Mutations in a nanobody designed against Tctex-1

Target, Tctex-1 from Oligohymenophorea: MENIEQEVCFQNLKEHVHTLSTQIIQEKIGKKQYNQNEAQNWTNQLCESILKELTKMNKNFKFIVNCLIMQRADCGLNMSGSCFWDNDVDGNVTIKWENQSMIVIINIFACGL

Starting nanobody, numbered sequentially along the chain: EVQLVESGGGLVQPGGSLRLSCAASGFTLNPGYMIGWVRRAPGKGEELVARIILYDGKTYYADSVKGRFTISADISKNTAYLQMNSLRVEDTAVYYCARMYIKSYDDWKYDIWGQGTLVTVSS

This is the structural model for those sequences.
Amino acid sequence: MENIEQEVCFQNLKEHVHTLSTQIIQEKIGKKQYNQNEAQNWTNQLCESILKELTKMNKNFKFIVNCLIMQRADCGLNMSGSCFWDNDVDGNVTIKWENQSMIVIINIFACGL
Amino acid sequence: EVQLVESGGGLVQPGGSLRLSCAASGFTLNPGYMIGWVRRAPGKGEELVARIILYDGKTYYADSVKGRFTISADISKNTAYLQMNSLRVEDTAVYYCARMYIKSYDDWKYDIWGQGTLVTVSS
């Protein structure tokens, strides 16, 4: 019955997108320790991989994927976003993932075609 | 409604083969998940024998079955499979198919289970 390939309202995809994105983070960098020389490449790899799988999952949206990797430290980070769009169709999800050495934040915005 | 249904179990002689099937109904096999096969034998705990990551097809096998068992998935048929070759008496167990996902770092979850199918390996 449920068919995520045909879904046109992003609210109904959020959980699937979150689960997919978390799996990708774990596979690509889950065992890694923060490395200043590699982190930018990891953000690029994560964005590319997540976009690839999102567009395979559902073709009814334009997707924007943003990735932040931060070394774990006692510091603050604040982030916000605002979107003027169709609240019935469009949406976003934020994935927060962390291991012992780093924090990864993935922001995914989806706009209906 | 949402379920996984195993089939293909039965009685087989040592050295024989069986193919288990795990059909999903009420949902589609989605790329953010994995399918795993877990077996439970009398007097033993649960053992994850194989899993497959649906978005890229990567597999994992327990050492006890490596080289003998093969997990696969056919997304178009909404079904996963476990090919079991060179079966041994110690492979006798109830085999469960499960949908798995990672909730957070090192926090694996199993959220949909099949009913189990019995595999008996004996002379």
């Amino acid at each position: 019955m449920e068919n995520i390939e045909q879904e046109v309202c992003f609210q109904n995809l959020k959980e699937h997108v979150h689960t997919l994105s978390t799996q990708i983070i774990q596979e690509k960098i889950g065992k890694k320790q923060y490395n200043q020389n590699e982190a930018q490449n990891w953000t690029n790899q994560l964005c590319e991989s997540i976009l690839k799988e999102l567009t395979k999952m559902n073709k009814n949206f334009k997707f924007i994927v943003n990735c932040l990797i931060m070394q774990r430290a006692d510091c603050g980070l604040n982030m916000s976003g605002s979107c003027f769009w169709d609240n019935d169709v469009d949406g976003n999800v934020t994935i927060k993932w962390e291991n012992q050495s780093m924090i990864v934040i993935i922001n995914i915005f989806a706009c209906g075609l | 409604e949402v379920q996984l249904v195993e089939s293909g179990g039965g009685l087989v002689q040592p050295g024989g083969s069986l193919r288990l099937s795990c059909a999903a109904s009420g949902f589609t096999l989605n790329p953010g998940y994995m399918i795993g096969w877990v077996r439970r034998a009398p007097g033993k705990g649960e053992e994850l024998v194989a899993r497959i990551i649906l978005y890229d097809g990567k597999t994992y096998y327990a050492d006890s079955v490596k080289g003998r068992f093969t997990i696969s998935a056919d997304i178009s048929k909404n079904t996963a499979y476990l090919q079991m070759n060179s079966l041994r008496v110690e492979d006798t167990a109830v085999y469960y198919c499960a949908r798995m996902y990672i909730k957070s770092y090192d926090d694996w979850k199993y959220d949909i289970w099949g009913q189990g199918t019995l595999v008996t390996v004996s002379s």

All structures and outcomes below were computed predictions of the interface, not laboratory measurements.

Round 1. Gly26→Tyr + Asn30→Leu in the nanobody's CDR1 + Tyr55→His in its CDR2 was predicted to bind more weakly than the starting design, which remained the reference. Neither design could be placed reliably on the target, so contacts could not explain the difference.

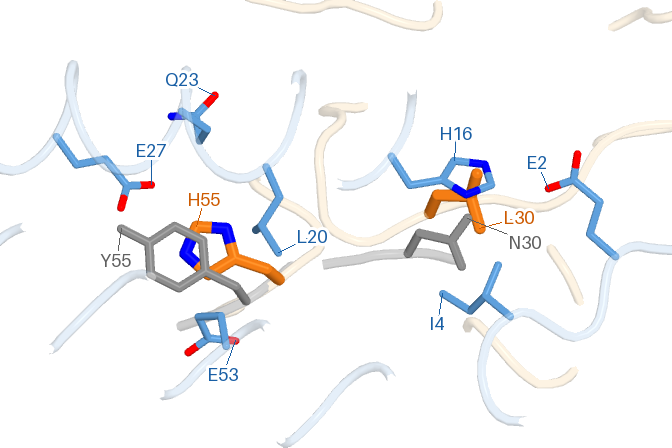
Tyr55→His and Asn30→Leu, with old side chains in gray, new ones in orange, and target residues including Ile4, His16, Leu20 and Glu53 in blue. Only one of the repeated predictions is pictured each time, with dashes for its possible hydrogen bonds; the text counts only contacts that most of the models share.

Round 2. Ile102→Val in CDR3 was predicted to be beneficial and became the reference. A well-defined complex emerged, with Val102 resting against the target's helical residues Thr22, Gln23 and Gln26. Valine is branched and hydrophobic like isoleucine but one carbon smaller, which may have let the loop settle against the helix.

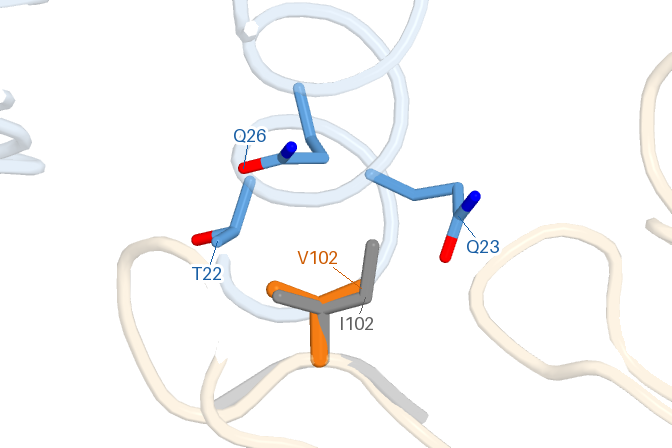
Ile102→Val beside target Thr22, Gln23 and Gln26.

Round 3. With Pro31→Trp in CDR1, predicted binding was much weaker. Pro31 had lain against target Leu20, whereas the variant had no dependable placement. A compact, rigid ring probably suited this hydrophobic spot better than a bulky indole.

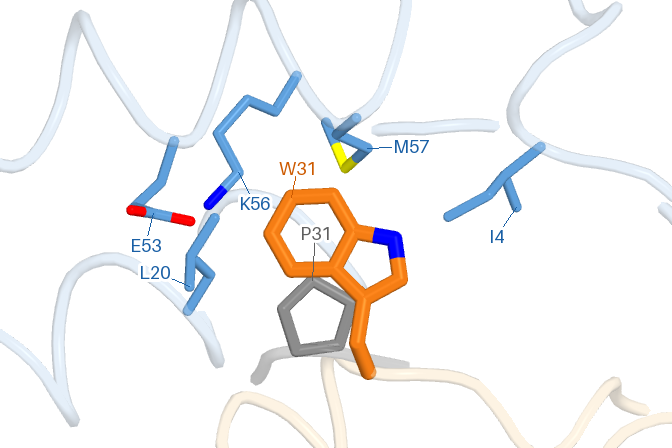
Pro31→Trp with target Ile4, Leu20, Glu53 and Met57.

Round 4. Val102→Asp was predicted to be highly damaging. Valine's packing against target Thr22, Gln23 and Gln26 gave way to an uncertain binding mode. Burying a carboxylate against these uncharged residues would likely cost hydration without providing a countercharge.

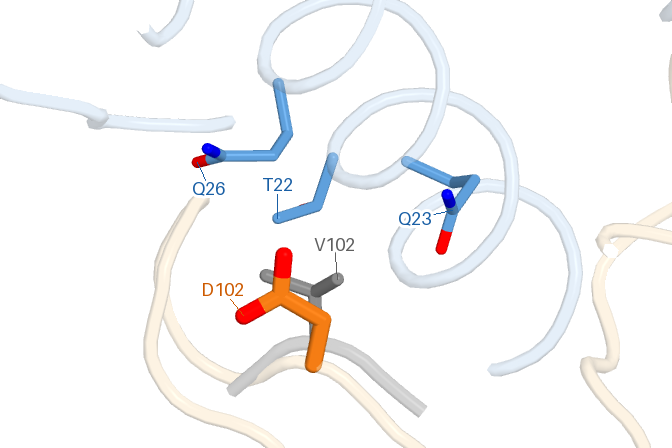
Val102→Asp, overlaid on the reference pose, near target Thr22, Gln23 and Gln26.

Round 5. Tyr33→Ser + Tyr55→Leu + Lys58→Ile, spanning CDR1 and CDR2, was predicted to bind far more weakly. In the reference, Tyr33 met target Thr19, Tyr55 covered target Leu20, Gln23, Ile24 and Glu53, and Lys58 grazed target Glu27. The variant could not be positioned reliably, possibly because two broad aromatic surfaces were gone, although the individual effects were not separated.

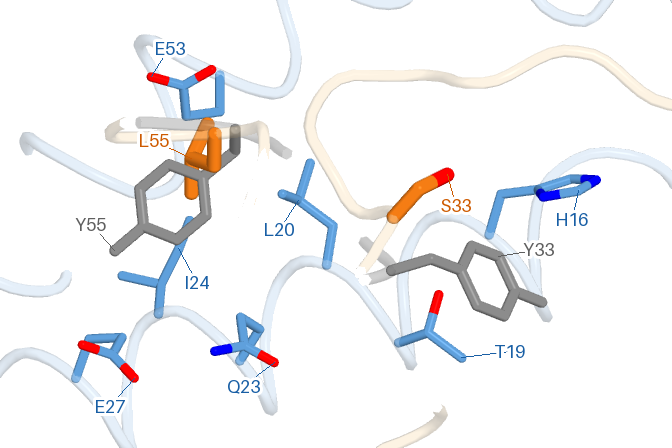
Tyr55→Leu and Tyr33→Ser, overlaid on the reference pose, near target Thr19, Leu20, Ile24 and Glu53.

Round 6. Predicted binding was much stronger with Asp56→Asn in CDR2, and the mutation was carried forward. Asp56 had held a negative charge close to target Glu27. The similarly sized, neutral amide made only light contact there, suggesting that the benefit came from relieved repulsion. Binder Ser104 also gained a hydrogen bond to the backbone of target Glu98.

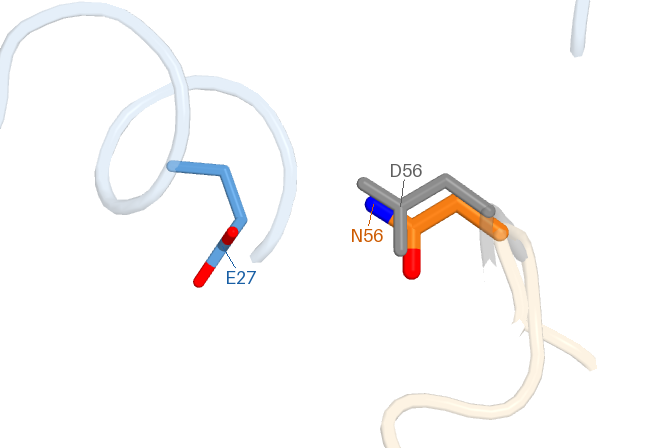
Asp56→Asn beside target Glu27.

Round 7. Met34→Pro in CDR1 was predicted to be deleterious. Packing against target Gln23 dwindled to a marginal contact, although binder Tyr55, Val102 and Asp106 gained interactions with target Glu27, Gln23 and Gln26, respectively. The contacts alone did not explain the result; proline, which lacks a backbone NH, may have strained the nanobody's local structure.

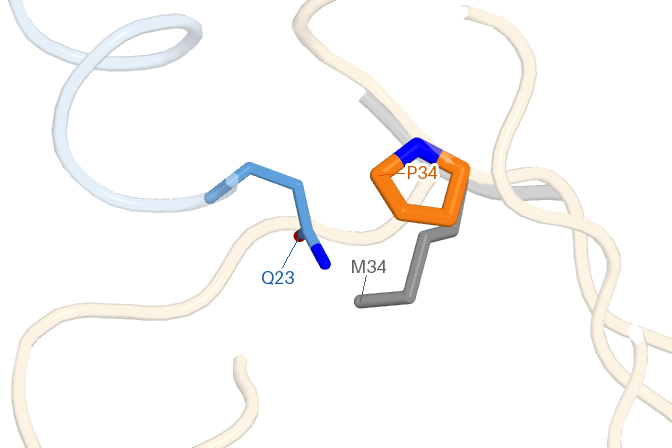
Met34→Pro beside target Gln23.

Round 8. Tyr105→Phe in CDR3 was predicted to be neutral, and the reference kept its tyrosine. Both rings lay against target Gly30, Trp97 and Asn99, implying that the hydroxyl contributed little. The hydrogen bond from binder Ser104 to target Glu98 disappeared without an evident penalty.

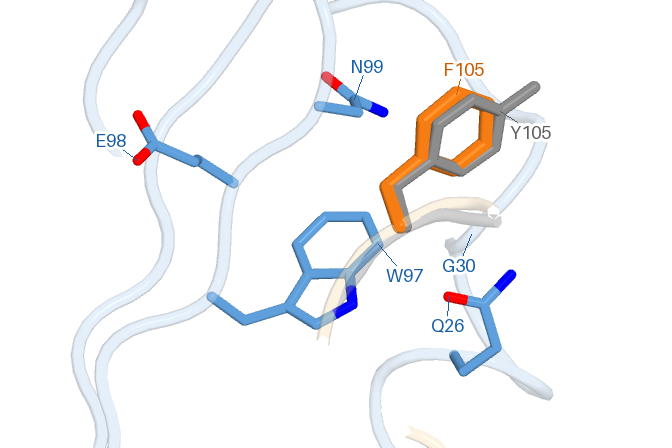
Tyr105→Phe with target Gly30, Trp97 and Asn99.

Round 9. The Tyr105→Leu variant was predicted to bind much more weakly. Without the ring that had spanned target Gly30, Trp97 and Asn99, no convincing complex formed. Since phenylalanine had been tolerated, the site appeared to favor a flat aromatic surface over hydrophobicity alone.

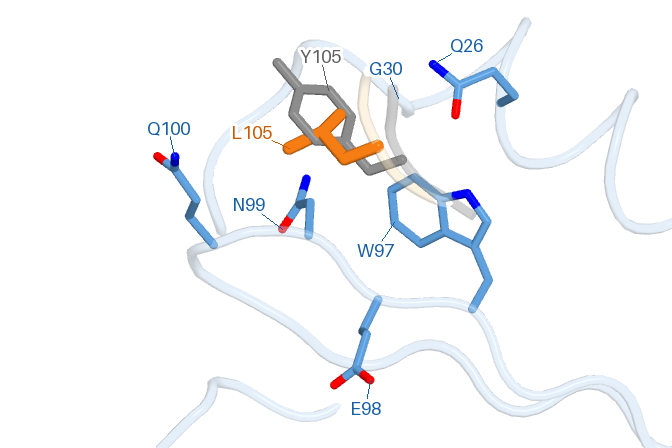
Tyr105→Leu, overlaid on the reference pose, near target Gly30, Trp97 and Asn99.

Round 10. Tyr55→Phe + Ser104→Trp + Tyr105→Leu was predicted to be strongly deleterious. The mutations altered Tyr55 on the target helix, the serine bonded to target Glu98 and the ring beside target Trp97, leaving the placement uncertain. Tyr105→Leu had done as much alone, so the other two mutations could not be judged.

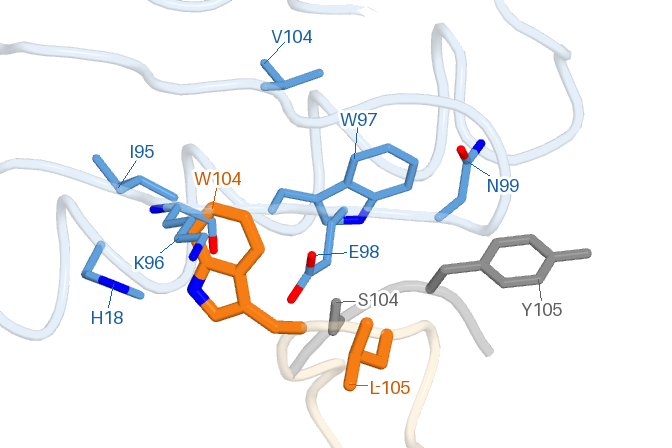
Ser104→Trp and Tyr105→Leu, overlaid on the reference pose, near target Lys96, Trp97, Glu98 and Asn99.

Round 11. For Pro31→Tyr + Gly32→Ala + Tyr105→Phe, predicted binding was far weaker. Tyr31 only brushed target Leu20 and Glu53, while Ala32 sat more closely against target Thr19 and Leu20 than glycine had. Phe105 retained target Trp97 and Asn99 but lost Gly30, and binder Ser104 lost its hydrogen bond. Because Tyr105→Phe alone had been neutral, the larger CDR1 side chains were the likelier cause, perhaps by displacing the loop.

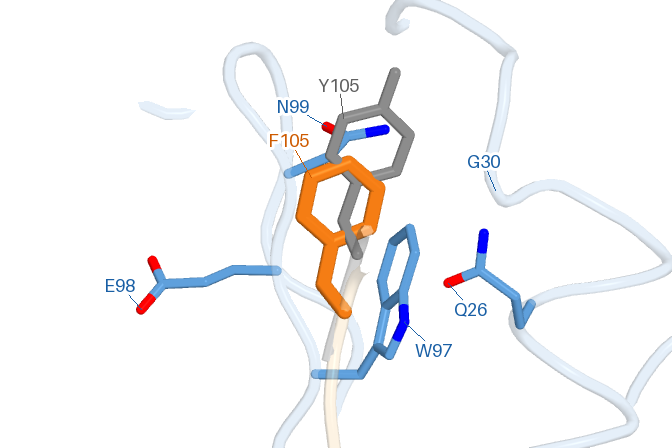
Tyr105→Phe with target Gly30, Trp97, Glu98 and Asn99.

Round 12. Tyr55→Lys was predicted to be severely damaging. The ring had covered target Leu20, Gln23, Ile24 and Glu53, and the variant had no well-defined position. Despite the nearby glutamates, a flexible cation apparently could not replace aromatic packing on this partly hydrophobic patch.

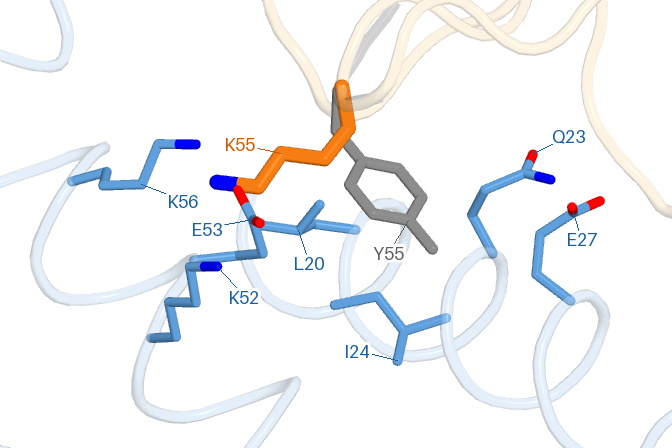
Tyr55→Lys, overlaid on the reference pose, near target Leu20, Ile24, Glu27 and Glu53.

Round 13. Gly32→Glu + Ile53→Phe + Asp106→Met, one mutation in each CDR, gave much weaker predicted binding. Gly32 had skimmed target Thr19, Leu20 and Gln23, Ile53 had rested on target Gln23 and Glu27, and Asp106 had just reached target Gln26. No reliable complex remained. Added bulk along the helix may have caused crowding, but no single mutation could be blamed.

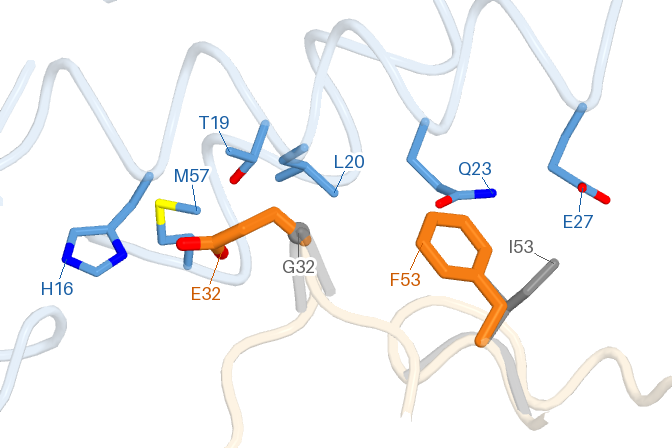
Ile53→Phe and Gly32→Glu, overlaid on the reference pose, near target Thr19, Leu20, Gln23 and Glu27.

Round 14. Thr28→His + Asn30→Ser + Met34→Ala, all in CDR1, was predicted to bind more tightly and became the reference. Whereas Thr28 had scarcely reached the target's N-terminus, His28 lay against its Met1, Glu2 and Asn3 and hydrogen-bonded to the Glu2 backbone. Ser30 preserved the hydrogen bond to target His16 but gave up packing against Ile4, and Ala34 no longer held target Gln23. Elsewhere, binder Pro31 gained contact with target Met57, Val102 with target Gln23, and the Asp106 backbone with target Gln26. The imidazole's longer reach plausibly helped, but its contribution was not isolated.

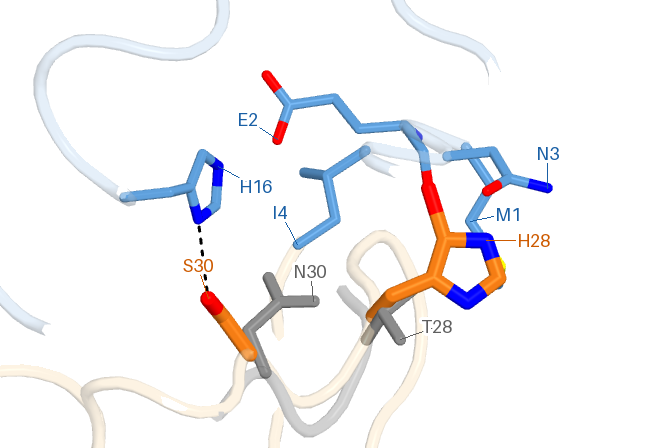
Thr28→His and Asn30→Ser with target Met1, Glu2, Asn3, Ile4 and His16.

Round 15. Asp106→Ala in CDR3 weakened predicted binding. The hydrogen bond from this residue's backbone to target Gln26 gave way to a glancing contact. Alanine has the same backbone groups, so aspartate may have acted indirectly by shaping the loop.

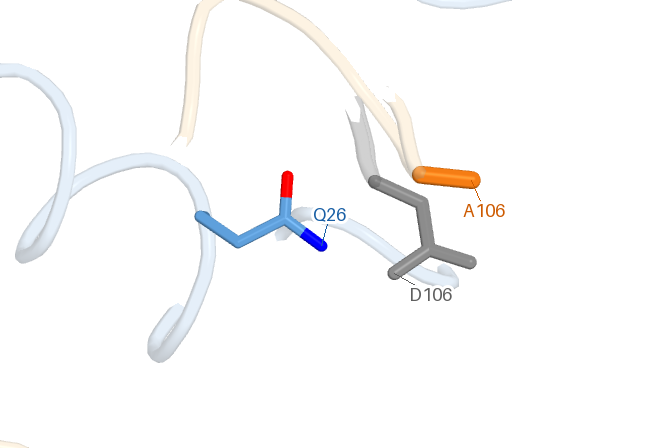
Asp106→Ala beside target Gln26.

Round 16. Val102→Leu + Lys103→Arg + Tyr105→Ile in CDR3 was predicted to be deleterious. Leu102 kept target Gln23 and Gln26 but lost Thr22, and Arg103, like the lysine, remained peripheral. Tyr105 had contacted target Gly30, Lys31, Trp97 and Asn99 and shared a backbone-to-backbone hydrogen bond with Glu98; of these, binder Ile105 kept only Trp97. Binder Asp106 gained a hydrogen bond to target Gln26, but binder Ile53 and Ser104 lost their interactions with target Glu27 and Glu98, respectively. The pattern fitted an aromatic preference at position 105 without isolating it.

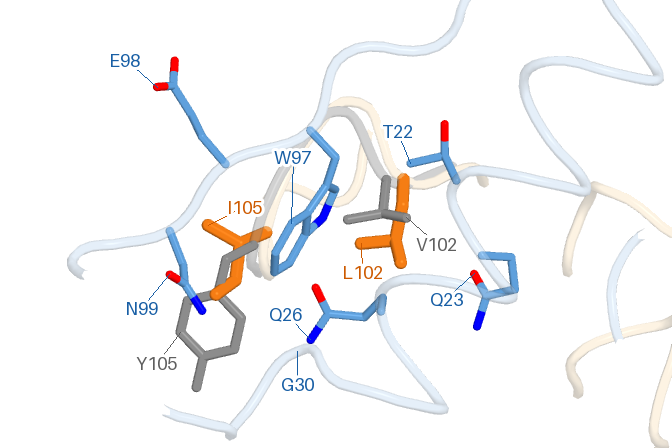
Tyr105→Ile and Val102→Leu with target Thr22, Gln26, Gly30, Trp97 and Asn99.

Round 17. Lys58→His + Ser104→Thr + Trp108→Thr was predicted to bind far more weakly. In the reference, Lys58 formed a salt bridge with target Glu27, Ser104 bonded to the backbone of target Glu98, and Trp108 in CDR3 lightly touched target Gln23. The variant's placement was unresolved. A mostly neutral histidine would replace the salt bridge poorly, and the threonines may have reshaped CDR3, but these possibilities could not be distinguished.

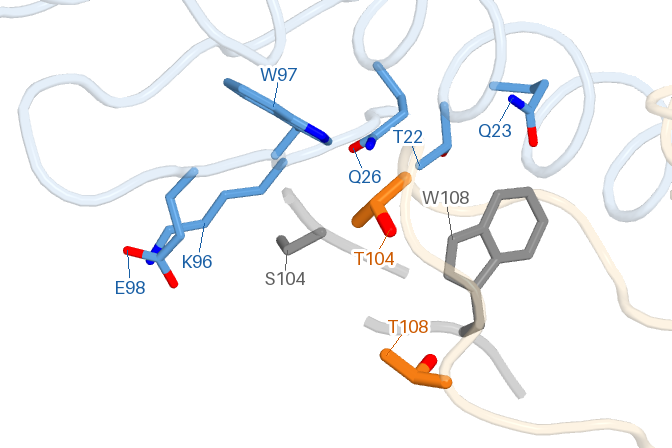
Ser104→Thr and Trp108→Thr, overlaid on the reference pose, near target Gln23, Trp97 and Glu98.

The best design was that of round 14, which carried Thr28→His + Asn30→Ser + Met34→Ala + Asp56→Asn + Ile102→Val. It had a confidently modelled interface and was predicted to bind much more tightly than the starting nanobody.

Final sequence: EVQLVESGGGLVQPGGSLRLSCAASGFHLSPGYAIGWVRRAPGKGEELVARIILYNGKTYYADSVKGRFTISADISKNTAYLQMNSLRVEDTAVYYCARMYVKSYDDWKYDIWGQGTLVTVSS

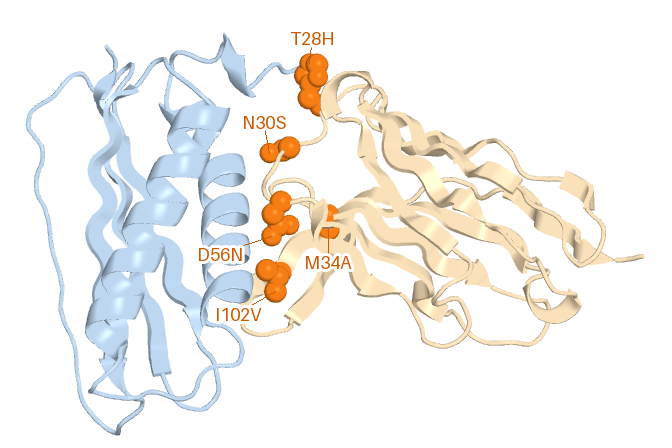
The final complex, with the target in pale blue, the nanobody in pale orange and side chains that differ from the start as orange spheres.

Overall, the predictions favored a binder that covered the target helix from His16 to Glu27 and reached the strand at Trp97 and Glu98. Single mutations supported aromatic side chains at binder positions 55 (tyrosine) and 105 (tyrosine or phenylalanine), compact nonpolar ones at 31 (proline) and 102 (valine), a neutral amide at 56 and aspartate at 106. The final model also included packing by binder Tyr33 and Ile53, hydrogen bonds from His28, Ser30 and Ser104, and a salt bridge from Lys58, although none of these positions was varied alone. The predictions disfavored negative charge beside target Glu27 and, on the binder, a bulky ring at 31, proline at 34, lysine at 55, isoleucine or aspartate at 102, and an aliphatic replacement for the ring at 105.